# Mutations in a nanobody modelled against a phage immunity repressor

The target is an immunity repressor from unclassified Caudoviricetes, or possibly one domain of it.

Target sequence: MRNDLRTRYRAWISDAARALLEKRRADVLAMLTSCGVDPTDVPLWPEIWRDEEGVHIDRFMRTEDGRIRRDDFGFMVEESVIQPTVIPDWIAYG

Starting nanobody (both chains are numbered sequentially): QVQLQESGGGLVQAGGSLRLSCAASGNIFRLYAMGWYRQAPGKEREFVAGIGRRGRTNYADSVKGRFTISRDNAKNTVYLQMNSLKPEDTAVYYCAVIFPLGFRDPIFALYWGQGTQVTVSS

Here is the predicted structure of the unmutated complex.
């Protein structure tokens, strides 16, 4: 369960879709760098959108000792609002 | 693997309403974002509405304010409530499982349903 769906998507999608995903991952990393967010706090495929408050992005929920919280379906995430100075055009307004 | 079955399509007069359902098989439904897309004859499949794992919704500008997407994780089902229907909403509507990054572009859909026809008469 924990690595079969997220990891296997690469085996299921076309080369064009994979290339676009890699570009979008690079765009997200540049965005996170622009506001000092540590990329290791963000899931590989976060839900992202933007509005007047900023960019809303998934970030890992952590325990007091820094471990990522888990439930029966994997790592838990919560919505965070960040203020990047670089925002990719493809991030949808919500 | 996931199988999707759409239902609720049909013929309706302009101004009317329809509610589409998408039942998903598998116990991993809640791990995915889900979306509705539509395809009119001779046109490319286009994004209509998406709903994230935690319930965040997203809409194409052409349907915002008229359509509402929702999900029921206990029933593994996604819904599309379509109000104030217009003839230009006529299309085959498809349910899809998508990865969150790039919600809207159909290239990110992992699984598609077979589609349900919606026809809006003037």
């Amino acid at each position: 369960m924990r690595n079969d769906l997220r990891t296997r998507y690469r085996a299921w999608i076309s080369d064009a879709a994979r290339a676009l995903l890699e570009k979008r991952r690079a765009d997200v990393l540049a965005m996170l760098t622009s506001c000092g967010v540590d990329p290791t706090d963000v899931p590989l495929w976060p839900e992202i959108w933007r509005d007047e408050e900023g960019v809303h992005i998934d970030r890992f929920m952590r325990t007091e000792d820094g471990r990522i919280r888990r439930d029966d379906f994997g790592f838990m995430v919560e919505e965070s609002v960040i203020q990047p100075t670089v925002i990719p055009d493809w991030i949808a307004y919500g | 693997q996931v199988q999707l079955q759409e239902s609720g399509g049909g013929l309706v007069q302009a101004g009317g309403s329809l509610r589409l359902s998408c039942a998903a098989s598998g116990n991993i439904f809640r791990l995915y974002a889900m979306g509705w897309y539509r395809q009119a004859p001779g046109k490319e499949r286009e994004f209509v509405a998406g709903i994230g794992r935690r319930g965040r919704t997203n809409y194409a500008d052409s349907v915002k304010g008229r359509f509402t997407i929702s999900r029921d994780n206990a029933k593994n089902t996604v819904y599309l409530q379509m109000n104030s229907l217009k003839p230009e909403d006529t299309a085959v509507y498809y349910c899809a499982v998508i990865f969150p990054l790039g919600f809207r572009d159909p290239i990110f859909a992992l699984y598609w349903g077979q589609g349900t026809q919606v026809t809006v008469s003037s």

All structures and mutational effects described here are computed, not measured.

## Candidate 1: L101W

Put simply, L101W leaves predicted binding much as it was. Neither leucine nor the larger tryptophan at this CDR3 position yields a reliable model of the complex, so no contacts can be compared. The starting design remains the incumbent, the best design so far.

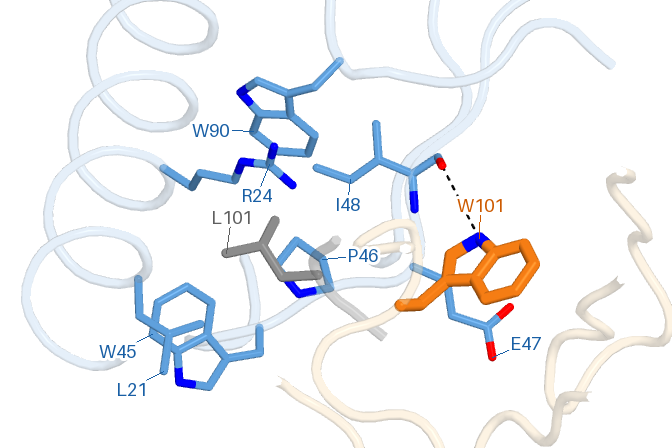
L101W near target Leu21, Arg24, Trp45 and Trp90, with the old side chain gray, the new one orange and target residues blue. Here and below, any dashes link polar atoms that lie close in one sampled model; the text follows the consensus of the predictions, so the two can differ.

## Candidate 2: I107A

In the I107A variant, the modelled interaction is essentially unchanged. The incumbent offers no trustworthy placement for this CDR3 isoleucine, and the replacement alanine only grazes the target's helical Ala17. Ile107 is kept.

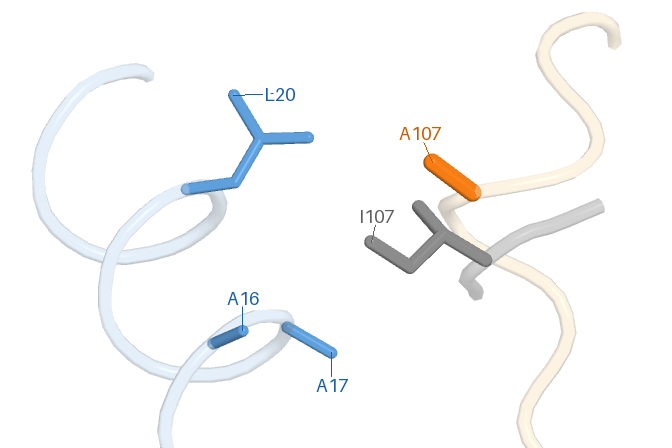
I107A with target Ala16, Ala17 and Leu20.

## Candidate 3: Y111R

With Y111R in CDR3, the binder is predicted to outperform the incumbent. Where the tyrosine had no dependable placement, the arginine packs against the target's helical Trp12. Its long chain and flat, charged tip suit an indole ring, which may help settle the complex. This candidate becomes the incumbent.

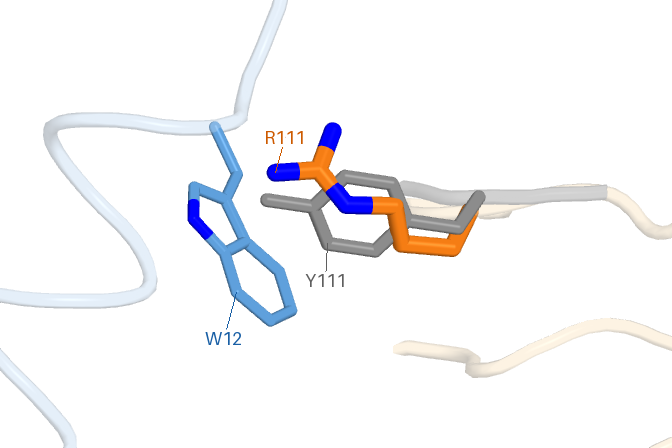
Y111R beside target Trp12.

## Candidate 4: Y32L, I98L, F99T and F108L

Relative to the incumbent, Y32L, I98L, F99T and F108L together raise predicted affinity. In CDR1, Tyr32 hydrogen-bonded to target Arg8 and packed on Trp12; leucine gives up the bond and lies against Tyr9 and Trp12. In CDR3, position 98 only brushes target Tyr9 with either residue. Phe99 covered target Tyr9, Leu21 and Trp45, of which threonine keeps Leu21, while position 108 shifts from target Leu20, Leu21 and Arg24 to Ala17, Leu20 and Leu21.

Binder Pro100 now meets target Trp45, and target Arg24 gains packing from binder Leu101 and a salt bridge from binder Asp105. Replacing the aromatics may let the loops seat more closely, although no single mutation can be credited. All four are carried forward.

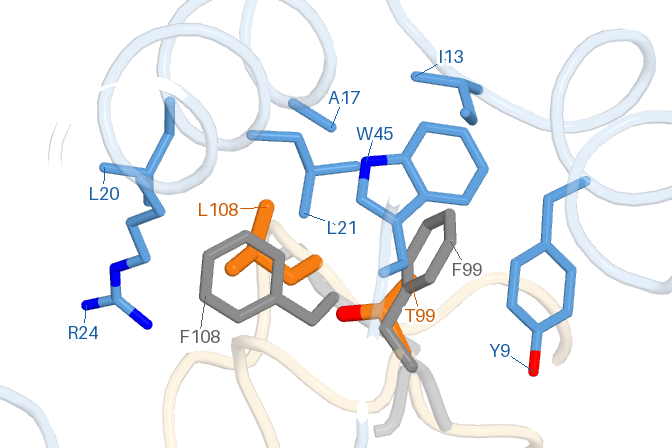
F108L and F99T with target Tyr9, Ala17, Leu20, Leu21, Arg24 and Trp45.

## Candidate 5: R30L, G52T and L101F

With R30L, G52T and L101F, the binder is expected to hold the target less firmly. Leu30 in CDR1 loses the arginine's packing on target Phe73. Thr52 in CDR2 packs against and hydrogen-bonds to target Glu47, which glycine hardly reached. Phe101 retains the leucine's contacts with target Arg24, Trp45, Pro46 and Trp90 and adds Val28.

Against these and other gains, binder Arg53 and Arg56 lose hydrogen bonds to target Glu47 and Gly94, respectively, and binder Leu31 leaves target Leu5. The cost cannot be assigned to one mutation, and the incumbent stands.

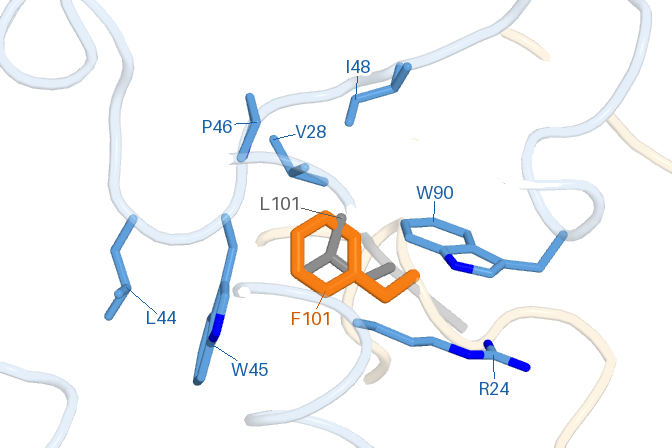
L101F among target Arg24, Val28, Trp45, Pro46 and Trp90.

## Candidate 6: L31S, L108F and R111Y

The variant combining L31S, L108F and R111Y is predicted to bind far worse and is dropped. In CDR1, the small, polar Ser31 abandons the leucine's packing on target Leu5 and Phe73. Tyr111 fails to keep the arginine's hold on target Trp12, while Phe108 touches the same helical residues as leucine.

Binder Val2 also leaves target Trp12, and the salt bridge from binder Asp105 to target Arg24 disappears. A new bridge from binder Arg54 to target Glu79 apparently cannot offset this loosening along the helical surface.

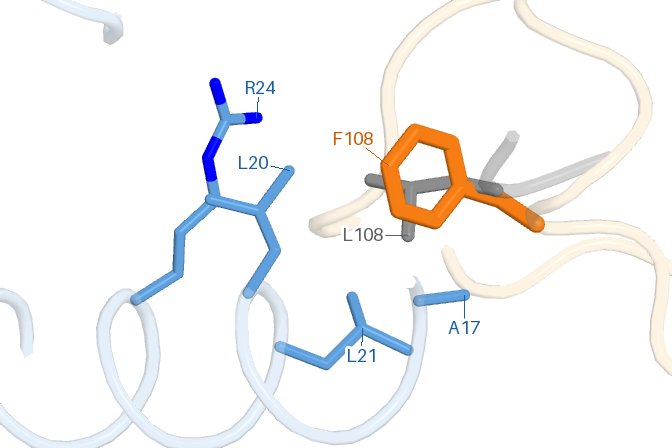
L108F against target Ala17, Leu20, Leu21 and Arg24.

## Candidate 7: L31F, G52S and L108I

L31F, G52S and L108I together make the binder stick far less tightly in the prediction. Phe31 keeps target Leu5 and Phe73 and adds a backbone hydrogen bond to Tyr9. Ser52 hydrogen-bonds to target Glu47, which also gains a salt bridge from binder Arg54, and Ile108 retains the leucine's partners.

The only evident loss is between binder Arg56 and target Gly94, so the contacts do not explain so large a decline. None of these mutations is kept.

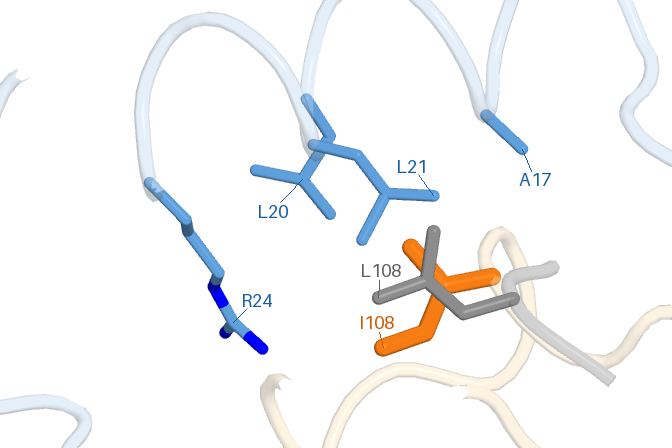
L108I alongside target Ala17, Leu20, Leu21 and Arg24.

## Candidate 8: R53S

In the R53S variant, the predicted interaction is preserved. This CDR2 position keeps its backbone hydrogen bond to target Glu47, and serine trades the arginine's salt bridge with target Asp58 for a further hydrogen bond to Glu47. The bridge thus seems replaceable, but without a gain Arg53 stays.

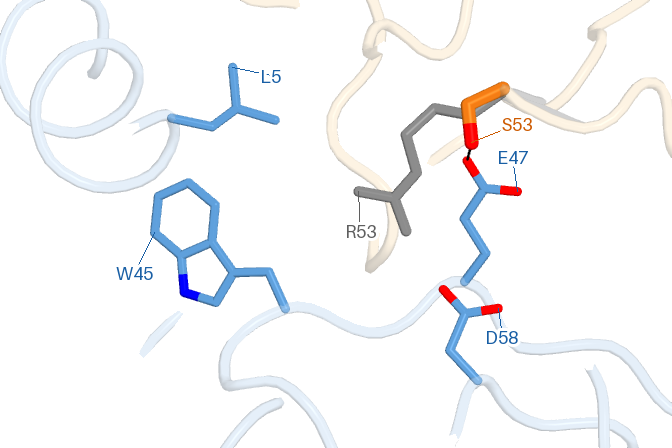
R53S with target Leu5, Trp45, Glu47 and Asp58.

## Candidate 9: L108I

Assessed alone, L108I is predicted to underperform the incumbent. Both isomers pack on target Ala17, Leu20 and Leu21, so contacts alone do not account for the difference. Isoleucine branches closer to the backbone and may fit the helix less comfortably. The decline is smaller than in candidate 7, suggesting that the other mutations there also contributed. Leu108 is retained.

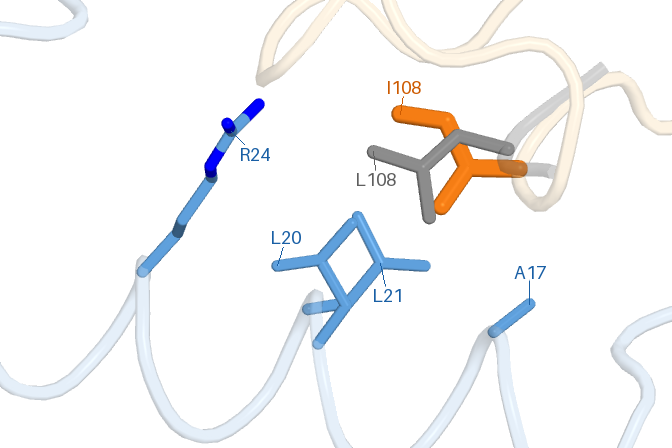
L108I facing target Ala17, Leu20, Leu21 and Arg24.

## Candidate 10: L110A

Taking the incumbent as the baseline, L110A raises computed affinity. Leu110 in CDR3 packed on target Tyr9 and Trp12, whereas alanine touches only Trp12. Binder Thr99 moves from target Leu21 onto Tyr9, and binder Leu32 gains target Leu5.

The improvement comes despite binder Pro100 and Leu101 losing packing on target Trp45 and Arg24, respectively, and binder Arg53 nearing the like-charged target Arg2. A smaller side chain may give its neighbours room around the target's aromatic rings. Ala110 joins the incumbent.

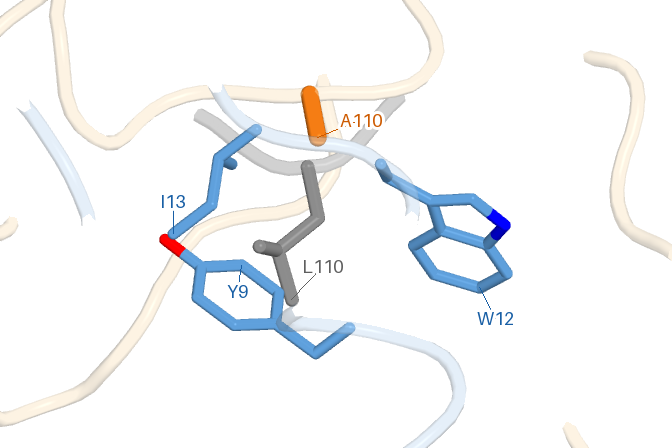
L110A with target Tyr9, Trp12 and Ile13.

## Candidate 11: R111Y

With R111Y alone, the modelled binder holds the target less firmly. Tyrosine makes only glancing contact with target Trp12, where arginine packed. Other contacts rearrange: the backbone hydrogen bond to target Tyr9 passes from binder Leu108 to Leu98, and binder Pro100 leaves target Pro46. This reversal agrees with candidate 3 and supports keeping Arg111 against the indole.

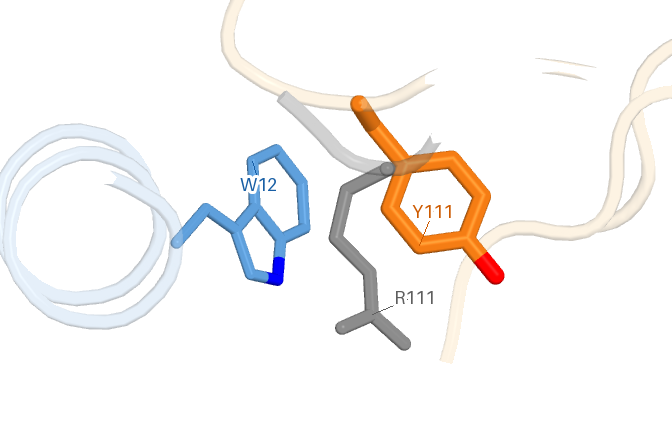
R111Y next to target Trp12.

## Candidate 12: L31D

The L31D variant brings neither gain nor loss in predicted binding. Leucine packed on target Phe73, while aspartate rests against target Arg2 and Leu5 without forming a salt bridge. Binder Arg54 gains a bridge to target Glu47, and binder Arg56 loses its bond to target Gly94. These exchanges appear to balance, and the incumbent is unchanged.

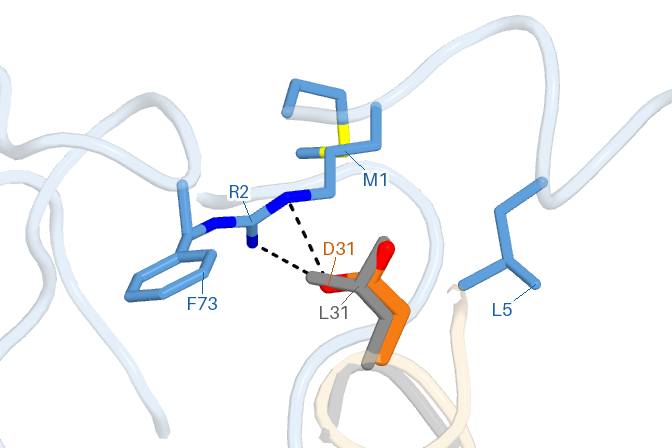
L31D with target Met1, Arg2, Leu5 and Phe73.

## Candidate 13: R30T, L31D and L98V

Together, R30T, L31D and L98V are predicted to make the binder stick more tightly. Thr30 preserves the arginine's packing on target Phe73. Asp31 leaves that ring, hydrogen-bonds to target Asn3 and forms a salt bridge with Arg6. Val98, like leucine, only skims target Tyr9.

Binder Leu32 gains target Tyr9 and Trp45, and binder Arg53 no longer lies near target Arg2. Since L31D alone was neutral, at least one accompanying mutation matters; removing the neighbouring arginine may help the aspartate reach the target's basic N-terminal region. All three are carried forward.

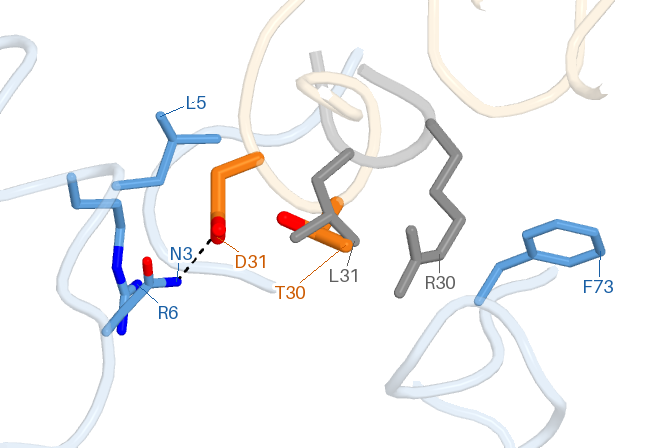
L31D and R30T with target Asn3, Leu5, Arg6 and Phe73, the old binder laid onto the new pose.

## Candidate 14: P100A

In the P100A variant, the computed interaction is weakened. The CDR3 proline packed on Trp45 and Glu47 in a target loop, and alanine keeps only Glu47. Binder Thr99 shifts onto target Trp45, losing Leu21 and its backbone hydrogen bond to Tyr9. Proline probably supplies both a ring to pack against tryptophan and a restraint on CDR3, and it is retained.

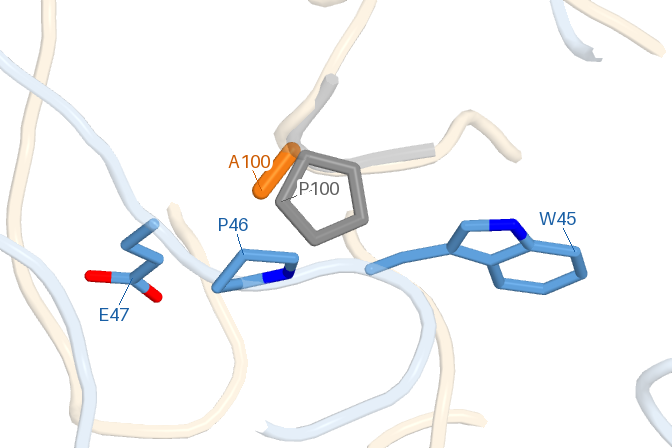
P100A with target Trp45, Pro46 and Glu47.

## Candidate 15: T30V

With T30V, the binder is expected to perform like the incumbent. Threonine and valine have nearly the same shape, and both pack on target Phe73, so the hydroxyl appears unimportant. Thr30 stays.

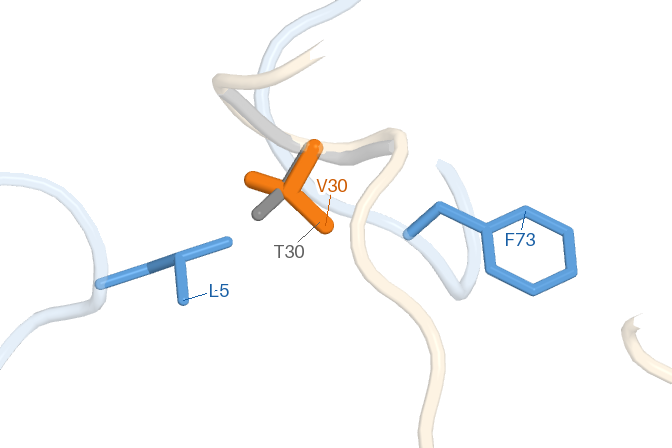
T30V near target Leu5 and Phe73.

## Candidate 16: L101F

Compared with the incumbent, L101F lowers predicted affinity. Both residues make a backbone hydrogen bond to target Arg24 and pack on Trp45, Pro46 and Trp90. Phenylalanine gives up target Arg25 but adds packing on Leu21, Arg24 and Ile48.

As with P100A, binder Thr99 loses target Leu21 and its backbone bond to Tyr9. The larger ring may fill its pocket at the expense of the neighbouring loop, and Leu101 is kept.

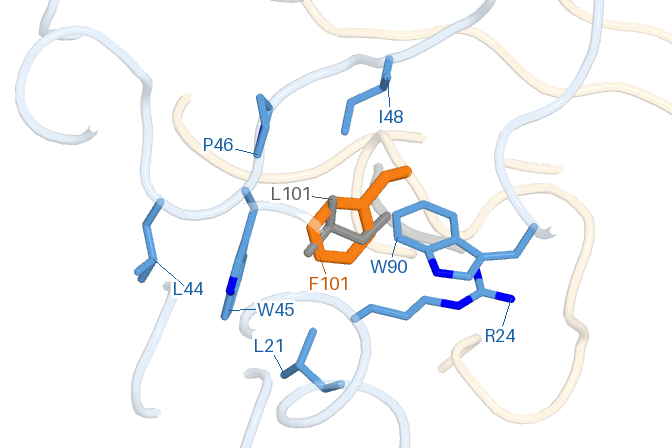
L101F among target Leu21, Arg24, Trp45, Pro46, Ile48 and Trp90.

## The final design

Candidate 13 is the best design overall. It carries R30T, L31D, Y32L, I98V, F99T, F108L, L110A and Y111R, and is predicted to bind far better than the starting nanobody, with a confidently modelled interface.

Final sequence: QVQLQESGGGLVQAGGSLRLSCAASGNIFTDLAMGWYRQAPGKEREFVAGIGRRGRTNYADSVKGRFTISRDNAKNTVYLQMNSLKPEDTAVYYCAVVTPLGFRDPILAARWGQGTQVTVSS

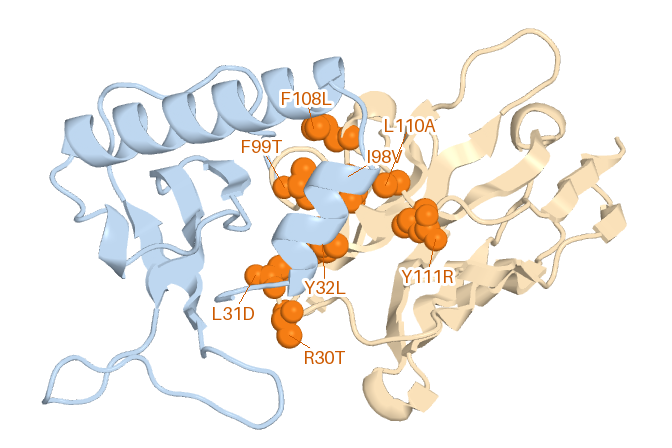
The final complex, with the target pale blue, the binder pale orange and side chains that differ from the start as orange spheres.

## What the predictions favor

The predictions favor a CDR3 fitted closely to the target's helical surface and the loop around Trp45. Target Trp12 prefers arginine to tyrosine at binder position 111, and alanine to leucine at 110. Leucine suits position 108, against target Ala17 and Leu20, and position 101, among target Trp45, Pro46 and Trp90. Pro100 packs on target Trp45, while Thr99 and Leu108 make backbone hydrogen bonds to target Tyr9.

In CDR1, Leu32 covers target Leu5, Tyr9 and Trp45, and either threonine or valine serves at position 30 against target Phe73. Charged pairs complete the modelled interface: binder Asp31 with target Arg6, binder Asp105 with target Arg24, and binder Arg54 with target Asp58 and Glu79. Asp31 features in a gain only alongside other mutations, and the other two residues are never varied.

The substitutions to avoid are Ala100, Phe101, Ile108 and Tyr111, each predicted to weaken binding on its own. Replacing Gly52 is suspect but never tested alone. On this target, added bulk and extra contacts are poor guides to predicted affinity, and the seating of CDR3 as a whole appears to matter more.